# Editing a nanobody against a Microcystis RelE/ParE family toxin

The target was a type II toxin-antitoxin system RelE/ParE family toxin from Microcystis.

Target sequence: MKSKSSIGIGPIFQRDLFNLPKSEAGAALKTFRKISQLTWEQSGQDQGLKWEKINSKKGQKGENLYSFIIRQKYRAIAAREGDYLRILSLHSDYAIAYQ

Starting nanobody, numbered sequentially along the chain: QVQLVESGGGLVQAGGSLRLSCTASGRGLRILFSAWFRQAPGKEREFLATVETSGNSTYYMDSVKGRFTISRDKGKNTVYLQMDSLKPEDTAVYYCTALIVDDDFDIYWGQGTQVTVSS

Here is the predicted structure of the unmutated complex.
Amino acid sequence: MKSKSSIGIGPIFQRDLFNLPKSEAGAALKTFRKISQLTWEQSGQDQGLKWEKINSKKGQKGENLYSFIIRQKYRAIAAREGDYLRILSLHSDYAIAYQ
Amino acid sequence: QVQLVESGGGLVQAGGSLRLSCTASGRGLRILFSAWFRQAPGKEREFLATVETSGNSTYYMDSVKGRFTISRDKGKNTVYLQMDSLKPEDTAVYYCTALIVDDDFDIYWGQGTQVTVSS
């Protein structure tokens, strides 16, 4: 039996979340809620999230890193430990594409 | 309608201590994390500390680490900021903020409480 994802928000992202415009913060929070209602496999099948594994680096504890889309505009970076996802940072799509 | 109310500010001598409280009013609230900010006259708002409710994880900015302690009382929807070894440069309006689920996910700010540290 597979568990739904648990979401944590890293402290740097917590600081930045409070500084986002209201509509963008709301979109991020709704996306986090959606992910928390899904198993990892269900999240991977969601066409709006577009999860991608980031093979070029690992988290500080050696965790695999992944990105997902918020409002078809931003990509969030998360570290995964089993059913736990820690949100680390937020980037615009074009910034991710060019470094 | 959710409101955050700070209390505990005031005038204190350098080296002294204050304990700020921030209580969320409302029924059936789920607070995901709470934070404290401050703003001194003519300066930008400064993030100080945060606490995550599910695990009681805390994080502090270096400017206050070791002097300030954030904590919460789960039963009362209250978050605290214990401020020790206060300095004149800690003089500011202190704001609590929280990520709360009421009917949706939303971010709330308190009205602020003045802390004045005299030399």

Nothing here was measured; every structure and outcome is a computed prediction.

Step 1. The edits V101D and D103G changed two CDR3 residues, neither of which touched the target consistently. Introducing them into the binder increased its predicted affinity, and the variant became the current lead. Gly103 formed a backbone hydrogen bond to target Arg33, while Asp101 made no stable contact. Binder Glu52 also gained a hydrogen bond to the target's Ile9 backbone and a salt bridge with its Arg86. Glycine's flexibility may have helped the loop approach, but the edits' contributions could not be separated.

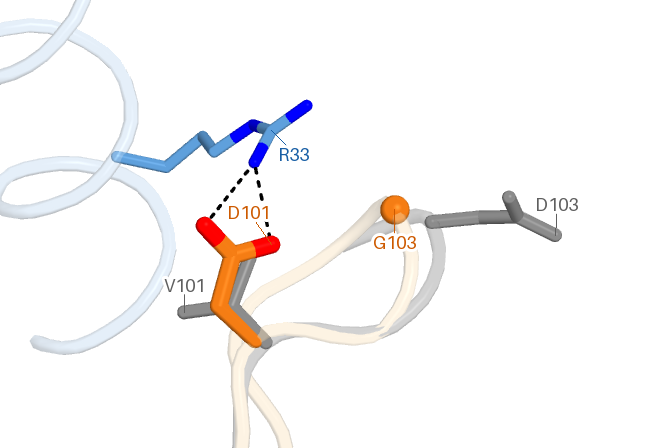
D103G and V101D near target Arg33, with the old binder overlaid on the new pose, old side chains gray, new ones orange and target residues blue. Dashes in these pictures mark polar contacts in a single prediction; a bond that most other predictions lack is treated as absent in the text.

Step 2. F33Y added a hydroxyl to a CDR1 ring that lay against target Ile9, Gln14 and Phe18. The predicted effect was strongly favorable for binding, and the edit was carried forward. Tyr33 hydrogen-bonded to the Ile9 backbone and still touched Ile9 and Gln14. Binder Tyr59 reached target Ile12 and binder Leu99 reached Phe18, although Glu52 lost both its new interactions. The hydroxyl probably anchored the ring to an available backbone group on the target's strand.

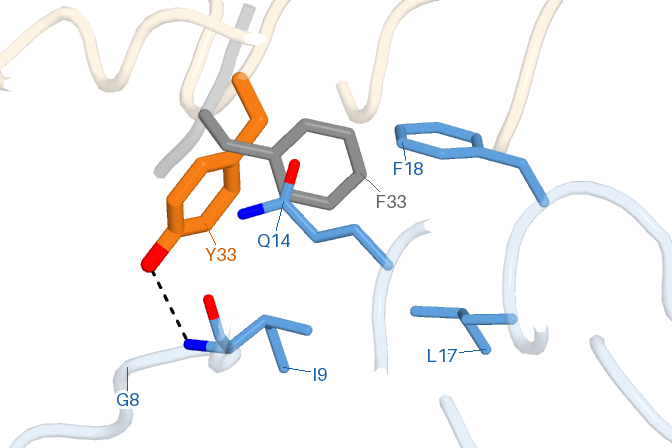
F33Y beside target Ile9, Gln14 and Phe18.

Step 3. A35Y replaced a CDR1 alanine touching target Phe18, and F105I replaced a CDR3 ring resting on target Leu29, Phe32 and Arg33. For this binder, the pair was predicted to hinder binding severely, so the current lead stayed. No reliable pose emerged. Tyrosine may have crowded Phe18, or isoleucine may have covered the other patch poorly.

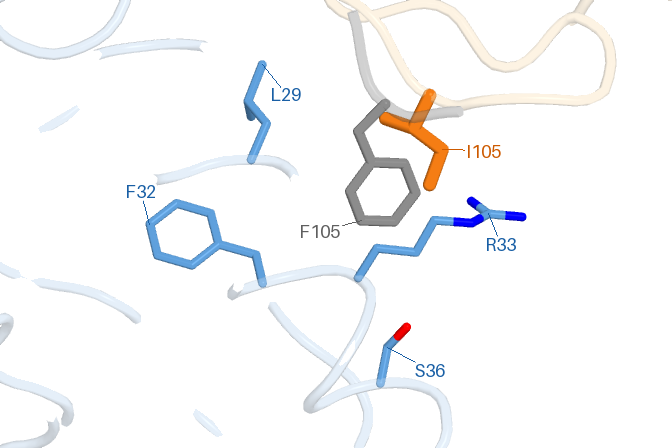
F105I near target Leu29, Phe32 and Arg33, with the variant overlaid on the earlier pose.

Step 4. Y59L swapped out the CDR2 ring that contacted target Pro11 and Ile12. Against the target, this made for a worse binder in the prediction, and it was dropped. Leu59 kept both contacts. Elsewhere, binder Tyr33 gained target Phe18 and binder Phe37 gained target Asn19, while binder Trp109 lost Phe18. A flat ring may suit proline better, though the contacts gave no clear explanation.

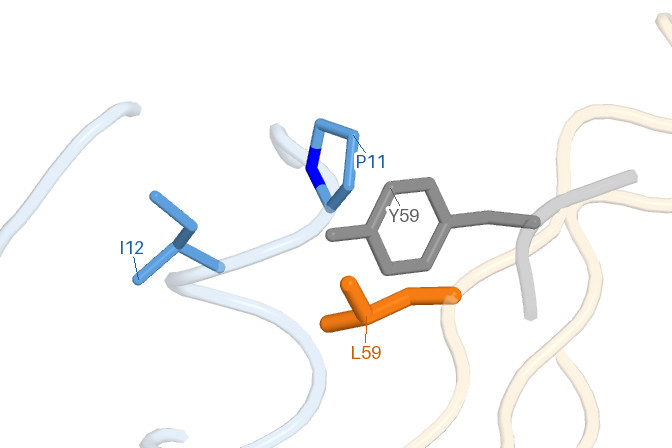
Y59L beside target Pro11 and Ile12.

Step 5. Y33F removed the hydroxyl bonded to the target's Ile9 backbone, and D104S replaced a CDR3 aspartate that only grazed target Arg33. The pair was flagged for a predicted affinity loss and was not kept. Phe33 touched target Ile9, Gln14 and Phe18 without the hydrogen bond, binder Leu99 lost Phe18, and Ser104 remained marginal. Undoing step 2 was the likely cause.

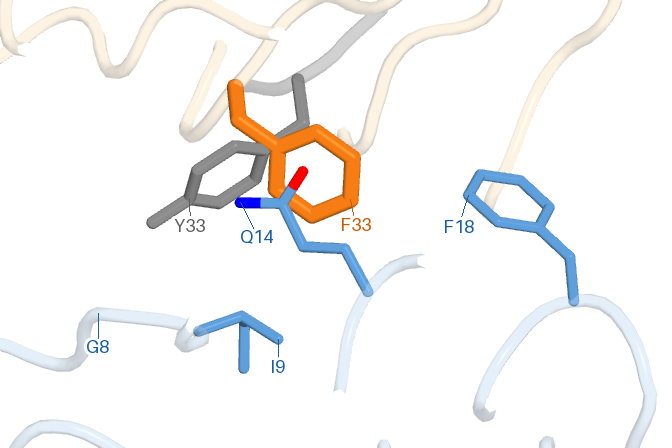
Y33F beside target Ile9, Gln14 and Phe18.

Step 6. Y33M and D104N changed the same two residues, the tyrosine bonded to target Ile9 and the aspartate skimming target Arg33. Introducing them sharply decreased the modelled affinity, and the current lead stood. The pose shifted: Met33 touched target Ile9, Gln14, Leu17 and Phe18, while Asn104 had no lasting contact. Binder Gly103 lost its bond to Arg33, and Trp109 left Phe18. Broader nonpolar contact apparently could not make up for the missing hydrogen bonds.

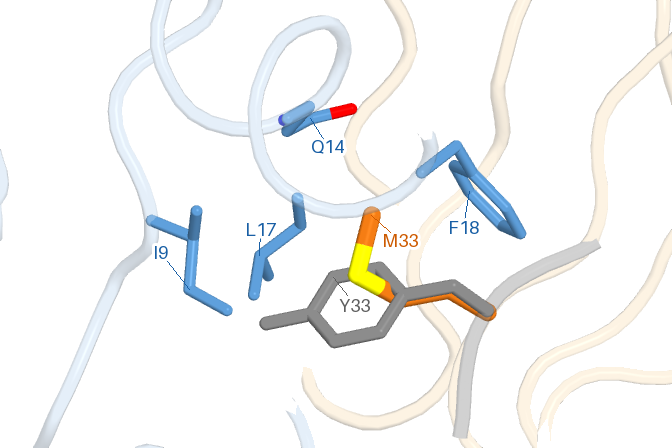
Y33M among target Ile9, Gln14, Leu17 and Phe18, with the old binder overlaid on the new pose.

Step 7. Y33L alone replaced the tyrosine that touched target Ile9 and Gln14. Its computed effect was unfavorable for binding, and Tyr33 was retained. Leu33 contacted Gln14 and Phe18 but not Ile9, and binder Leu99 and Trp109 both lost Phe18. Shorter and lacking a hydroxyl, leucine presumably could not secure the strand.

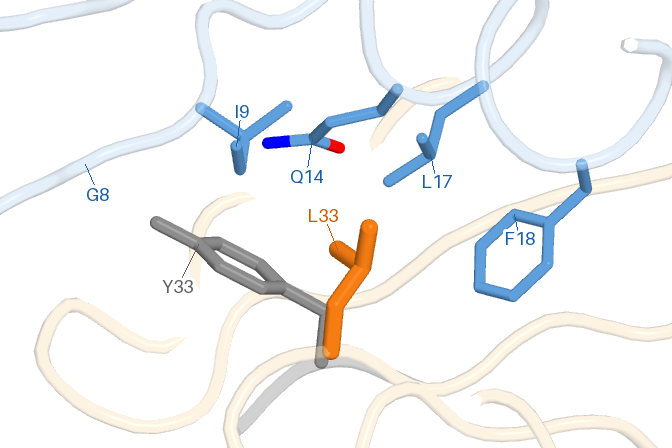
Y33L near target Ile9, Gln14 and Phe18.

Step 8. Y33F again removed the hydroxyl bonded to target Ile9, while D101E lengthened an aspartate that, in the current lead, formed a salt bridge with target Arg33. For this binder, the combination was expected to hinder binding greatly and was discarded. Glu101 kept the salt bridge, and Phe33 touched target Ile9, Gln14, Leu17 and Phe18. Binder Glu52 took up a bond to the Ile9 backbone, and Leu99 lost Phe18. The missing hydroxyl probably mattered, but the contacts did not explain why the loss exceeded that of step 5.

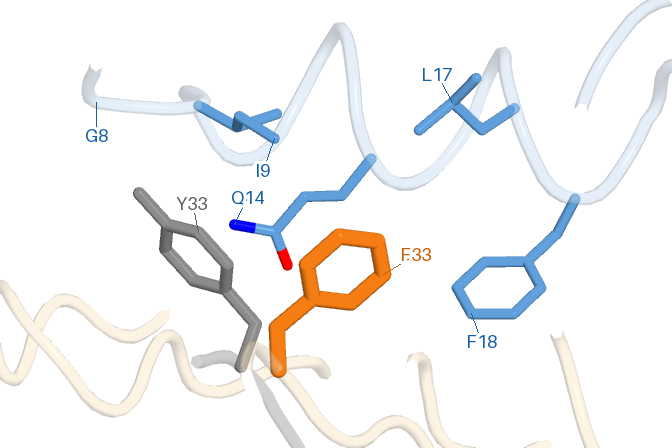
Y33F among target Ile9, Gln14, Leu17 and Phe18.

Step 9. Y33W put a larger ring system where tyrosine had met target Ile9 and Gln14. Against the target, it made for a far worse predicted binder and was set aside. The complex could not be modelled with confidence. Tryptophan was perhaps too wide, with its hydrogen-bond donor in a different place.

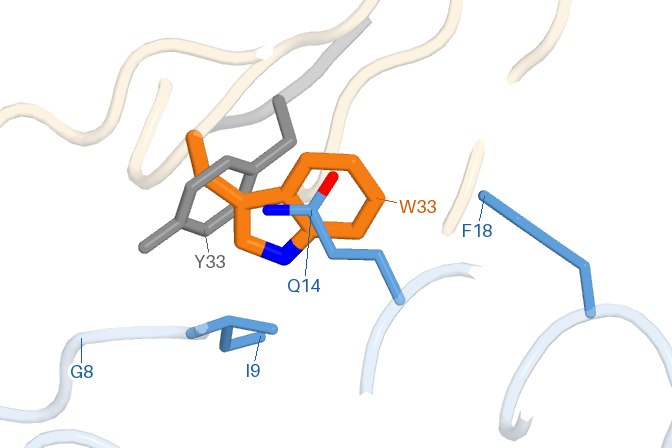
Y33W near target Ile9, Gln14 and Phe18.

Step 10. L99Y and I107V changed two CDR3 residues that touched target Phe18 and Leu29, with Ile107 also reaching Leu17. They were flagged for a large predicted affinity loss, leaving the current lead in place. No dependable pose was found. Burying a hydroxyl in this nonpolar patch could have been costly, as could shortening Ile107.

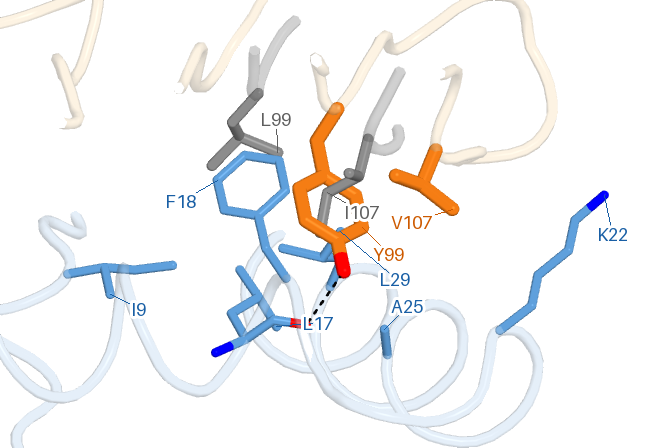
L99Y and I107V near target Leu17, Phe18 and Leu29.

Step 11. G103W replaced the glycine whose backbone bonded to target Arg33. Introducing it decreased the predicted affinity, so glycine stayed. Trp103 only brushed Arg33, and the hydrogen bond was gone. The loop may have needed a backbone shape that glycine adopts more easily.

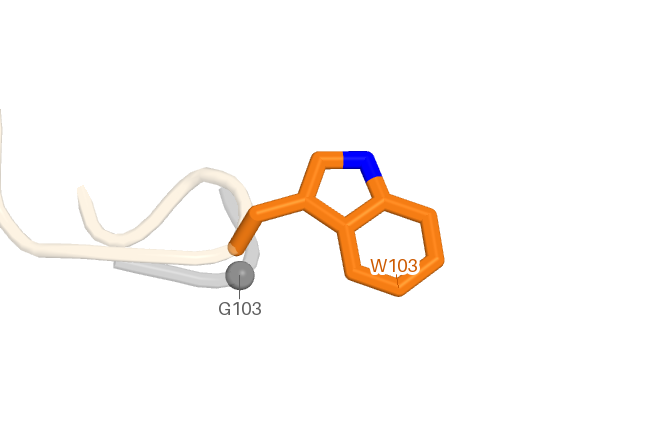
G103W, with no target residue close enough to be drawn.

Step 12. Y33R replaced the tyrosine bonded to target Ile9, and D106I replaced a CDR3 aspartate at the fringe of target Leu29. The modelled effect was highly unfavorable for binding, and neither edit was kept. Binder Arg33 preserved the backbone bond and touched target Pro11 and Gln14, but sat near the positive charge of target Arg86. Ile106 stayed peripheral. Binder Glu52 paired with Arg86, and binder Thr50 lost its packing against Gln14. Charge repulsion was a plausible cause, suggesting that the hydrogen bond alone was insufficient.

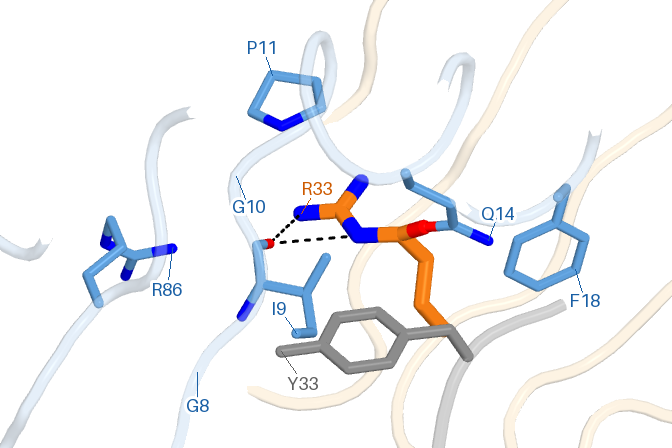
Y33R near target Ile9, Pro11, Gln14 and Arg86.

Step 13. A35L and L99F enlarged two residues that touched target Phe18, with Leu99 also contacting Leu29. For this binder, the pair was predicted to help binding, and the variant became the current lead. Leu35 met target Gln14 and Phe18, and Phe99 spanned Ile9, Leu17, Phe18, Leu29 and Phe32, while binder Ile107 gave up Leu17. Together they probably filled the hydrophobic surface more completely. Both positions had carried tyrosine in rejected pairs, hinting that added bulk here needed to be nonpolar.

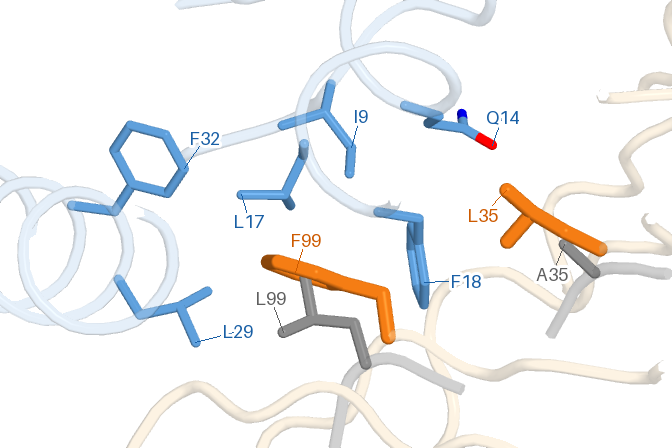
L99F and A35L among target Ile9, Gln14, Leu17, Phe18, Leu29 and Phe32.

Step 14. Y59V shrank the residue covering target Pro11 and Ile12, and G103W replaced the glycine bonded to target Arg33. Against the target, they were computed to make a much worse binder and were dropped. The binding pose was uncertain. Each position had already lost ground when edited alone, so the two costs may have compounded.

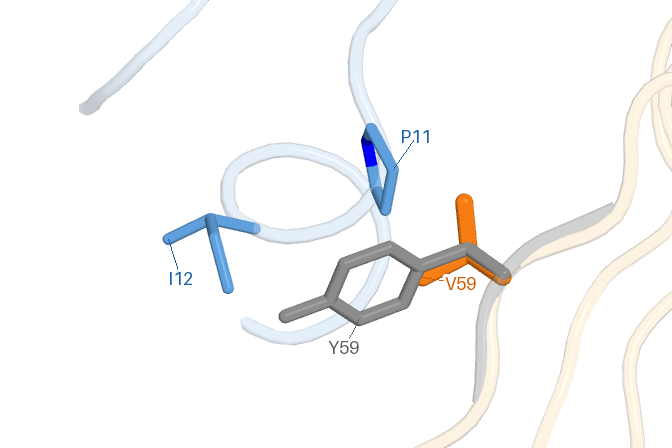
Y59V near target Pro11 and Ile12, with the variant overlaid on the earlier pose.

Step 15. Y33Q replaced the ring lying on target Ile9 and Gln14, and D104W enlarged the residue grazing target Arg33. The pair was flagged for a steep predicted affinity loss, and the current lead was unchanged. No trustworthy pose resulted. Glutamine can form hydrogen bonds but lacks tyrosine's rigid packing surface, which may have mattered, as may the bulk of Trp104.

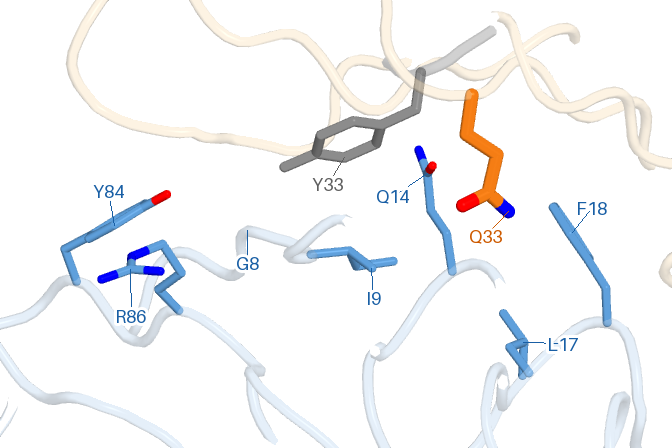
Y33Q near target Ile9, Gln14 and Phe18.

Step 16. F105D put an acid in place of the ring on target Leu29, Phe32 and Arg33. Introducing it greatly decreased the expected affinity, so Phe105 remained. Asp105 held no persistent contact, even with Arg33. This site apparently called for hydrophobic coverage more than a complementary charge.

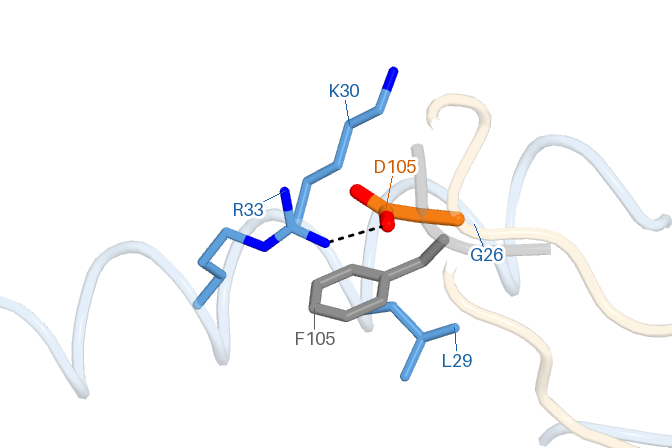
F105D near target Leu29 and Arg33, with the old binder overlaid on the new pose.

The best design came from step 13 and carried F33Y, A35L, L99F, V101D and D103G. It had a confidently modelled interface and was predicted to bind far better than the starting nanobody.

Final sequence: QVQLVESGGGLVQAGGSLRLSCTASGRGLRILYSLWFRQAPGKEREFLATVETSGNSTYYMDSVKGRFTISRDKGKNTVYLQMDSLKPEDTAVYYCTAFIDDGDFDIYWGQGTQVTVSS

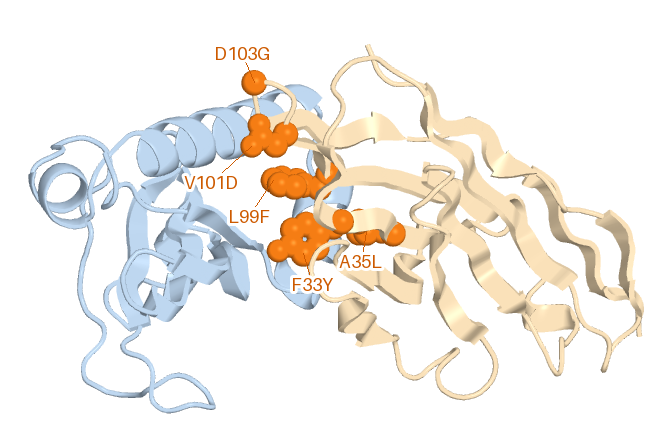
The final complex, with the target pale blue, the binder pale orange and side chains that differ from the start as orange spheres.

Overall, the predictions favored nonpolar coverage of target Phe18 and its neighbors Leu17, Leu29 and Phe32. Binder Leu35, Phe99 and Phe105 supplied it, supported by Phe37, Thr97, Ile107 and Trp109. Around that core, they favored tyrosine at binder position 33 for the Ile9 backbone, Tyr59 over Pro11 and Ile12, and Gly103 with Asp101 at target Arg33. Binder Thr50 bonded to target Gln14 and Phe47 touched target Arg15, though neither was varied.

The predictions argued against replacing binder Tyr33, trading Tyr59 for an aliphatic residue, adding bulk at 103 or placing an acid at 105. Tyrosine at 35 or 99 and positive charge near target Arg86 also looked risky, on the weaker evidence of paired edits.